# A helical minibinder on the strands of a DUF2282 protein

The starting design is a 76-residue minibinder that lays two helices against the strands of a DUF2282 domain-containing protein from Pseudomonadota.

Target: MKKIIMTAILLSLPFQAAASMDVQEGVALKGSIFAVKTSKKYSSVEGCTAAANAKSKVKGFTFNTTSQKCTLYKSIRGERKTTSSVSGKKS

Starting binder: DIIIILIKIKEEMQKLSEKLTDFIEKLKEKVKKKNKKNKKTKKIEKILNKLQDAIDELFEYALAALELLIQIILLL

Computed backbone of the complex, before any changes:
């Protein structure tokens, strides 16, 4: 029972990291930039998602896992595939 | 002081990015209206799209560099 609960929690963690947005791995957004954040607070998918949700003008984000750069977009014109990015769009 | 100046530069760079994006979009519309089915017109539209992508990447890099510079100065 306890071992099964621990396994279920581990399997559900990825879904909770993107609870407020449609998150895509391996996709970077193209569009008009609202801001670029590089500080420790924004150096995760969770931090970048929270930054995007905090501003109503922001329509999405791209987080680069290699550089830990959080790019926030006020408009989105397209997408591109990349191995180093996670992105999210507001619905 | 210098942090205030850097923040203003960051804001002006974002305004310039917006003006360049508007200009490129106007050029794309002008090219479409002039000769919609011309193969040369479609090549120009593709070049303008690549230019827009390059401008977006340039300003992303520049804004990231300014953000890092501000953070370094705040540590000093």
């Amino acid at each position: 029972m306890k071992k099964i609960i621990m396994t279920a929690i581990l399997l559900s963690l990825p879904f909770q990291a993107a609870a407020s947005m449609d998150v895509q791995e391996g996709v970077a957004l193209k569009g008009s930039i609202f801001a670029v954040k590089t500080s420790k607070k924004y150096s995760s998918v969770e931090g970048c998602t929270a930054a995007a949700n905090a501003k109503s003008k922001v329509k999405g984000f791209t987080f680069n896992t290699t550089s830990q750069k959080c790019t926030l977009y006020k408009s989105i014109r397209g997408e591109r595939k990349t191995t180093s990015s996670v992105s999210g769009k507001k619905s | 002081d210098i942090i205030i100046i850097l923040i203003k530069i960051k804001e002006e760079m974002q305004k310039l990015s917006e003006k360049l994006t508007d200009f490129i979009e106007k050029l794309k519309e002008k090219v479409k209206k002039k000769n919609k089915k011309n193969k040369k017109t479609k090549k120009i539209e593709k070049i303008l799209n690549k230019l827009q992508d390059a401008i977006d990447e340039l300003f992303e890099y520049a804004l990231a560099a300014l953000e890092l510079l501000i953070q370094i100065i705040l540590l000093l």

On binder helix 1, Q14 hydrogen-bonds to the backbone of target F34, and E18 pairs with target K74. On helix 2, the acids D53, D56 and E60 form salt bridges with target K30, R77 and K69 respectively. Farther along, binder L63 rests on target I33 and V36, while Q71 reaches the target loop at T38 and S39.

Every structure and binding outcome here is computed, not measured. Each mutant is made from the current lead and compared with it, and all mutations are in the binder.

## Along helix 2

We begin with L63F/E67D. L63 sits against target I33 and V36, and E67 only grazes V36 and T38. The pair is predicted to strengthen binding greatly and becomes the current lead. F63 keeps the leucine's hydrophobic partners. D67 lies against target V36 and K37, forms a salt bridge with K37, and hydrogen-bonds to both the side chain and backbone of T38. The shorter acid seems to fit the start of this loop better, though the larger ring may share the credit.

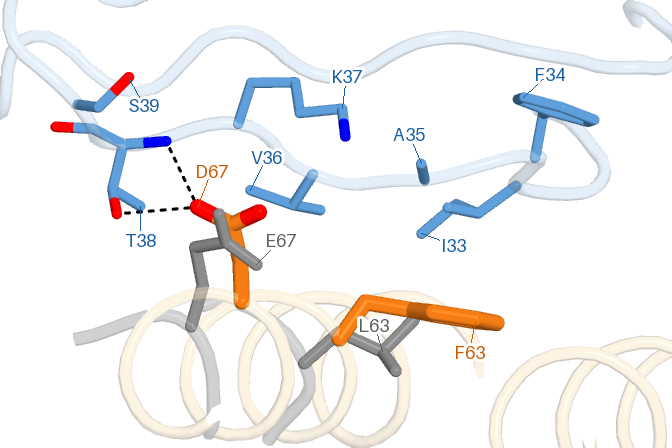
L63F and E67D beside target residues I33 through S39, with old side chains in gray, new ones in orange and target residues in blue. Here and below, any dashes link polar atoms that lie close in one sampled model; a bond that most other predictions lack is treated as absent in the text.

D53P/E60A replaces two acids: D53 pairs with target K30, and E60 touches I33, pairs with K69 and hydrogen-bonds to T71. Predicted binding is far weaker, so the lead stands. The mutant has no reliable docked arrangement from which to read contacts. Proline within a helix is a natural suspect, since it cannot donate a backbone hydrogen bond, but the loss of the charges may also matter.

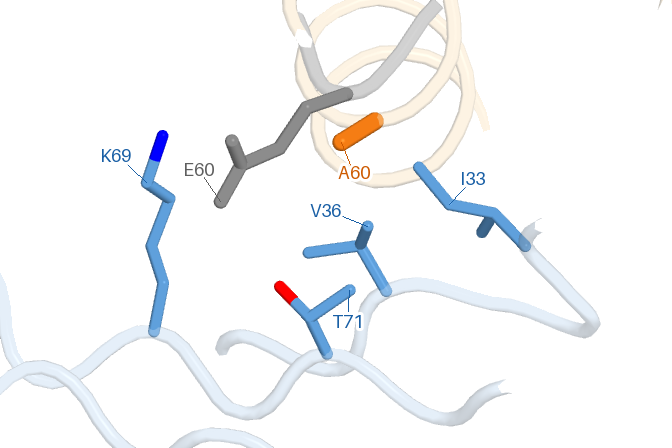
E60A near target I33, V36, K69 and T71, with the mutant overlaid on the earlier design's pose.

## Binder position 17 and the charged contacts

S17H changes a helix 1 serine that makes no consistent contact with the target. It is predicted to strengthen binding and is carried forward. H17 reaches target I33, and binder E18 settles against S32, although binder E60 loses its hydrogen bond to T71. The ring probably covers surface that serine is too small to reach.

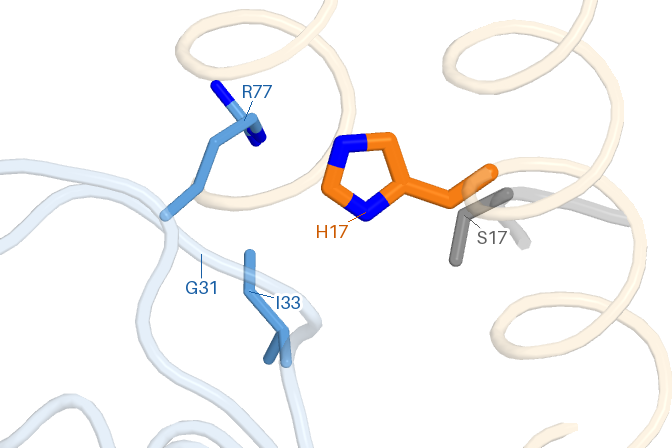
S17H with target G31, I33 and R77.

In D53E/D67Q, both aspartates give way to longer side chains. D53 pairs with target K30, while D67 holds V36, K37 and T38. This is predicted to weaken binding sharply, and neither mutation is kept. E53 preserves the salt bridge, but Q67 merely brushes V36 and K37, and binder Q71 lets go of T38 and S39. Binder E18 also leaves S32. The lost loop contacts point to position 67 as the likelier cause.

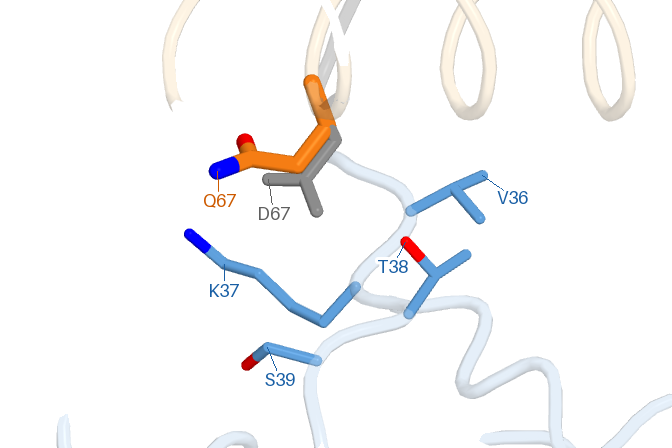
D67Q beside target V36, K37, T38 and S39.

D56K reverses the charge of the helix 2 residue paired with target R77. The predicted result is much weaker binding, and the lead is unchanged. No dependable pose emerges, but this time a single mutation is responsible. It presumably turns attraction to the arginine into repulsion, in an area that also holds target K30.

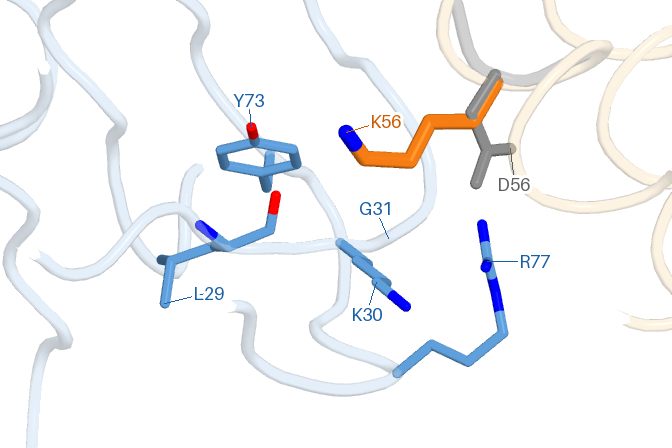
D56K near target K30, G31, Y73 and R77, with the mutant overlaid on the earlier design's pose.

K10E/T21D puts two acids on helix 1, where K10 skims target F34 and A35 and T21 leans on R77. The combination is predicted to strengthen binding and takes over as the current lead. E10 stays peripheral, while D21 keeps the contact with R77 and adds a salt bridge. Binder E25 now meets R77 too. Binder H17 takes over from E18 at S32 and hydrogen-bonds to the backbone of I33. Surrounding the arginine with acids is a plausible explanation, though removing a lysine near this basic surface could also help.

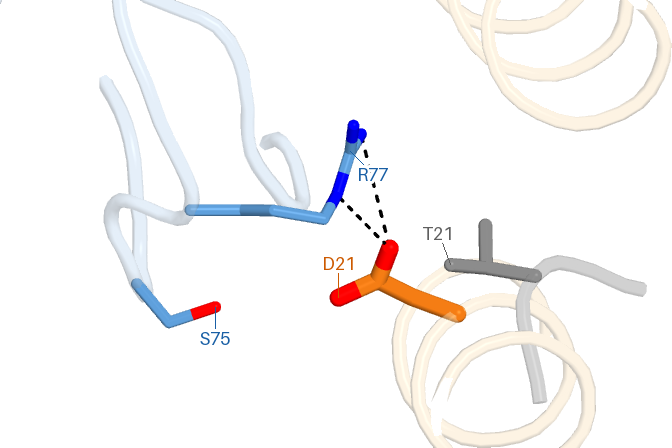
T21D with target S75 and R77.

## Binder position 14 and the later turns of helix 2

Q14G/E60Y alters both helices. Q14 lies against target F34 and hydrogen-bonds to its backbone, while E60 touches I33 and hydrogen-bonds to T71. Predicted binding is essentially unchanged, so the lead stays. G14 has only faint contact with I33 and K74, and Y60 rests on V36. Either the old contacts are worth little, or the tyrosine's packing makes up for them.

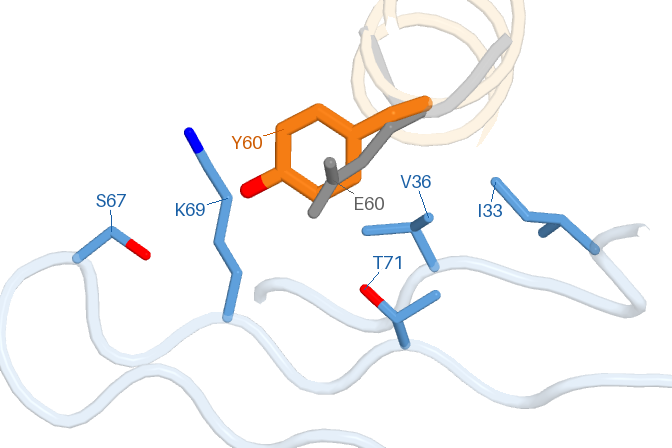
E60Y among target I33, V36, S67, K69 and T71.

L68I swaps a helix 2 leucine that just brushes target T38 for its isomer. It makes no appreciable difference to predicted binding and is not adopted. I68 brushes T38 just as lightly, suggesting that branching matters little this far out on the rim.

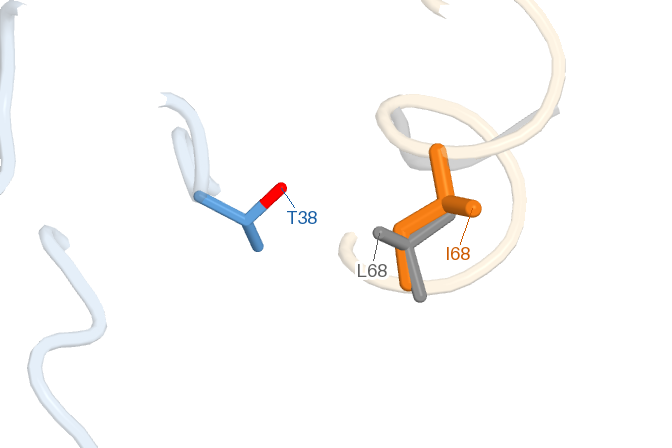
L68I next to target T38.

Q14G/E25N removes the glutamine's hold on target F34 along with an acid that lies against R77 and pairs with it. The prediction stays level, and the lead remains. G14 again skims I33 and K74, N25 hardly reaches R77, and binder D21 loses its close packing against that arginine. With binder D21 and D56 still supplying negative charge, E25 may be redundant.

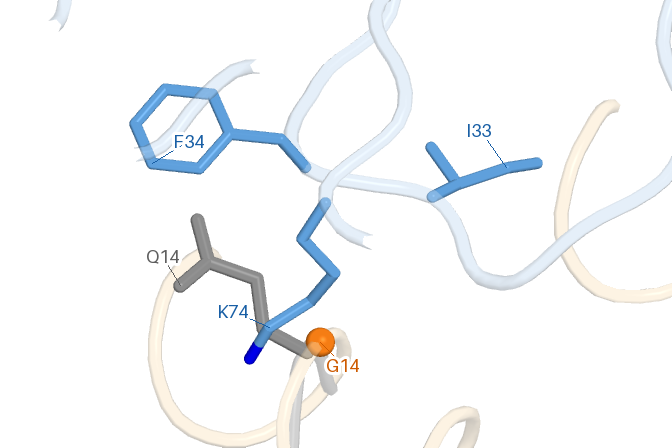
Q14G with target I33, F34 and K74.

E60R/D67N changes two helix 2 acids. E60 contacts target I33 and T71, and D67 engages V36, K37 and T38. Together the mutations are predicted to weaken binding greatly, and they are dropped. R60 still touches I33 but brings a positive charge close to target K69. N67 keeps V36 and one hydrogen bond to T38, losing the K37 salt bridge and the bond to the T38 backbone. Binder Q71 again releases the loop. Repulsion and a loosened loop could each contribute.

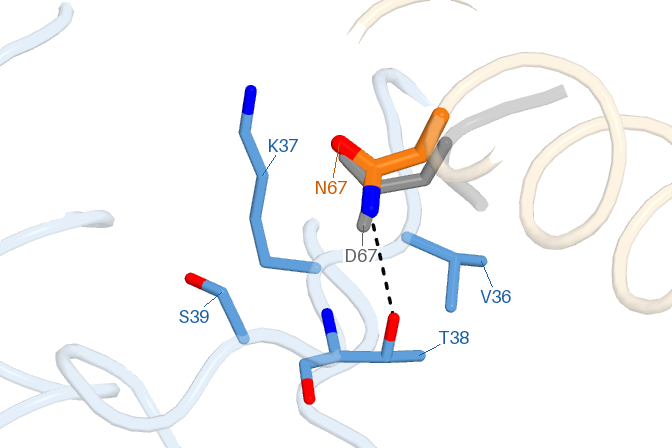
D67N beside target V36, K37, T38 and S39.

Q14G now appears alone, taking away the side chain that contacts target F34 and its backbone. Binding is predicted to hold steady, and the lead keeps its glutamine. G14 grazes I33 and K74, and binder A64 loses touch with V36. The hydrogen bond to F34 evidently adds little, perhaps because an exposed backbone group can bond to water about as well.

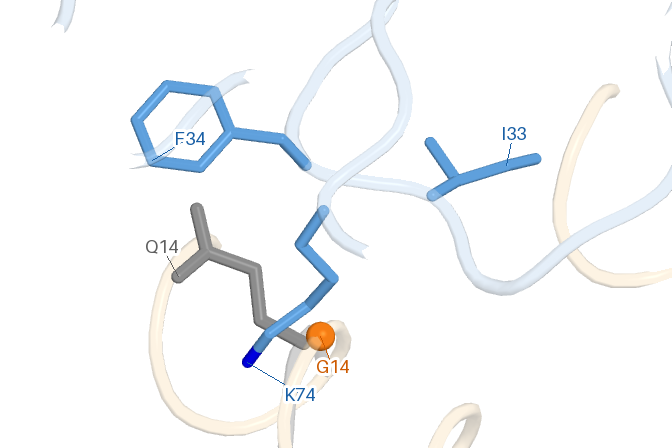
Q14G on its own, with target I33, F34 and K74.

In E57K/A64V, both on helix 2, E57 has no regular target partner and A64 touches target V36. The pair neither strengthens nor weakens predicted binding and is set aside. V64 stays on V36, and K57 comes near the like charge of target K69. Binder E60 trades its T71 hydrogen bond for a salt bridge with K69, possibly offsetting that repulsion. Binder D67 loses its salt bridge with K37, which suggests that its T38 hydrogen bonds may be the more important part of its grip.

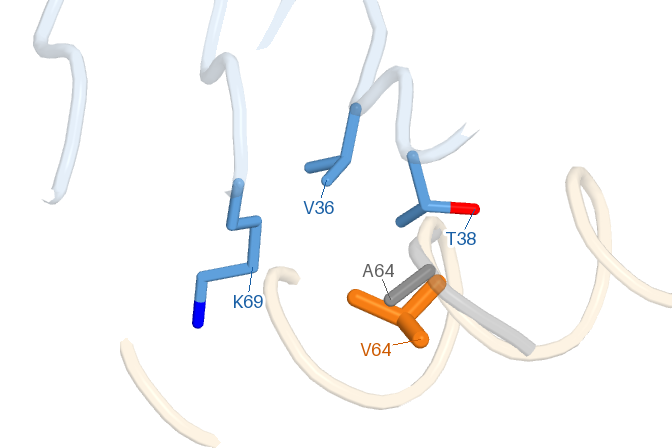
A64V with target V36, T38 and K69.

## Binder position 18 and the rim

E18S/N49D replaces the helix 1 acid paired with target K74, plus a helix 2 asparagine with no lasting target contact. Predicted binding is comparable, and the lead is retained. S18 hydrogen-bonds to target S32 and K74, which may compensate for the salt bridge. D49 finds no partner either.

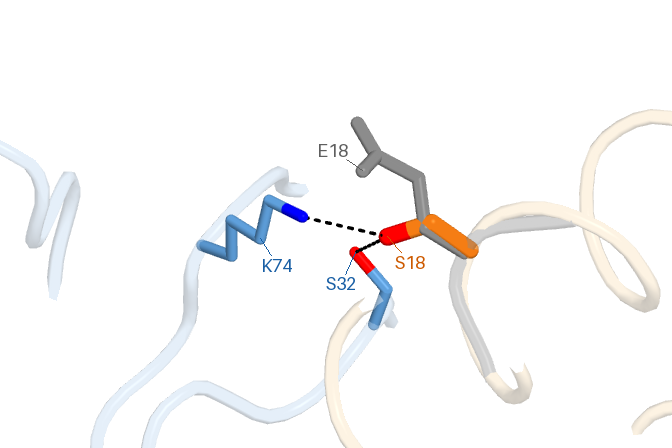
E18S with target S32 and K74.

E18L/L68F makes the partner of target K74 hydrophobic and enlarges the leucine at the edge of T38. It is predicted to weaken binding by a wide margin and is not kept. L18 sits on target I33 instead of K74, F68 makes no persistent contact, and binder K28 approaches the like-charged R77. Leucine cannot offer K74 a polar partner, which may shift the helix, but the two mutations cannot be judged separately.

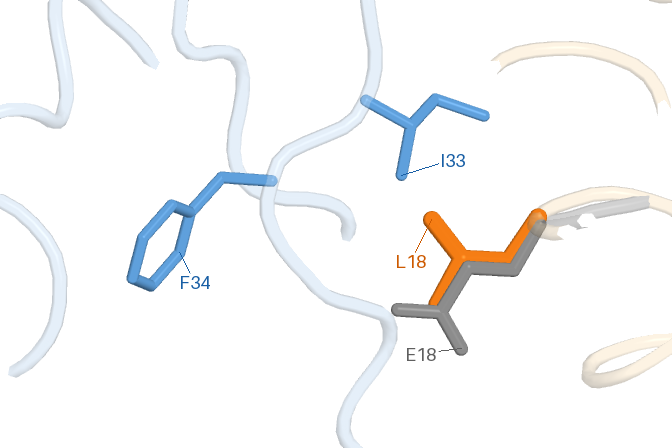
E18L near target I33 and F34, with the old binder overlaid on the new pose.

E10G/Y61N trims two marginal residues: E10 on helix 1 skims target F34 and A35, and Y61 on helix 2 skims K69. Little changes in predicted binding, and the lead stays in place. G10 falls out of contact, while N61 still brushes K69. Neither original side chain appears to carry much of the interface.

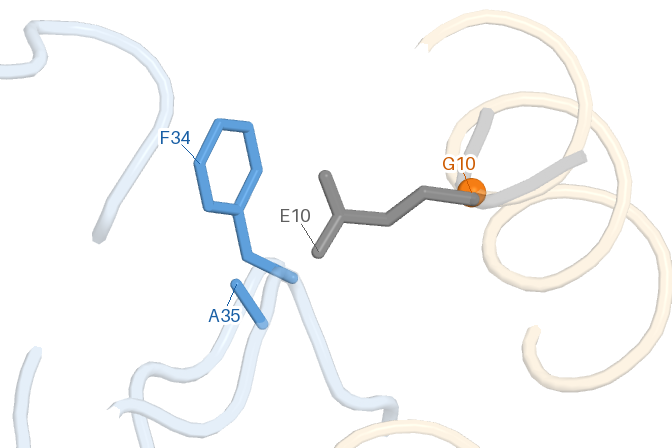
E10G near target F34 and A35.

E18Y/L68Y places tyrosines at the salt bridge with target K74 and at the light contact with T38. Predicted binding is on a par with the current lead, which is retained. Y18 lies across target S32, K74 and S75, and Y68 rests on T38. Binder K28 again nears R77, so that approach alone is unlikely to explain the E18L/L68F result. Glutamate, serine and tyrosine all have a polar group and stay in touch with K74, which may be what position 18 needs.

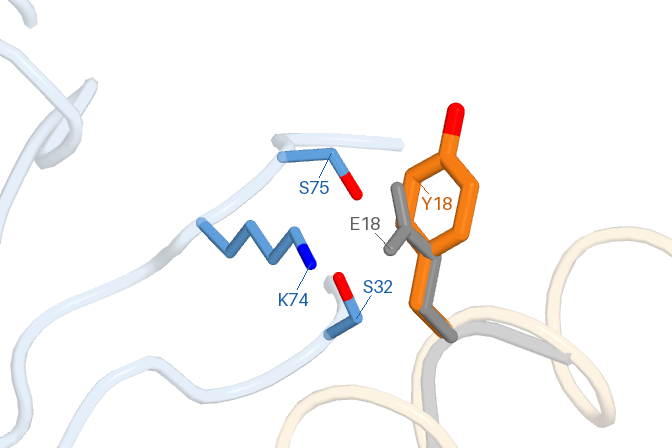
E18Y with target S32, K74 and S75.

## What this target wants

The best design overall carries K10E/S17H/T21D/L63F/E67D. Its interface is confidently modelled, and it is predicted to bind far more strongly than the start.

Final binder: DIIIILIKIEEEMQKLHEKLDDFIEKLKEKVKKKNKKNKKTKKIEKILNKLQDAIDELFEYAFAALDLLIQIILLL

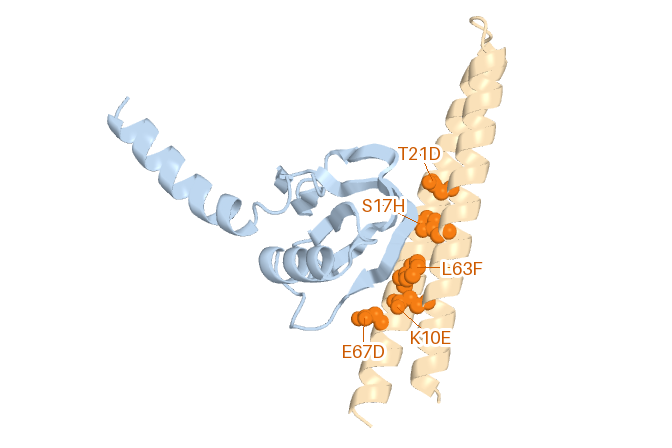
The final complex, with the target in pale blue, the binder in pale orange and side chains that differ from the start as orange spheres.

The predictions favor acids facing the target's basic residues, especially binder D56 and D21 at target R77, with D53 opposite K30. Across the middle they favor rings: histidine at binder position 17 on target S32 and I33, and phenylalanine at 63 over I33 through V36. At the loop they favor aspartate at 67, hydrogen-bonded to target T38, with binder Q71 alongside. Of the mutations kept, only S17H is tested alone.

Binder position 18 appears to want a side chain with a polar group that can reach target K74. Positions 10, 14, 25, 49, 57, 61 and 64 tolerate the substitutions tried, as does 68 with isoleucine or tyrosine.

The clearest thing to avoid is a positive charge at binder position 56. On the evidence of paired mutations, the predictions also disfavor proline at 53, arginine at 60, an amide in place of D67, and leucine at 18 together with phenylalanine at 68.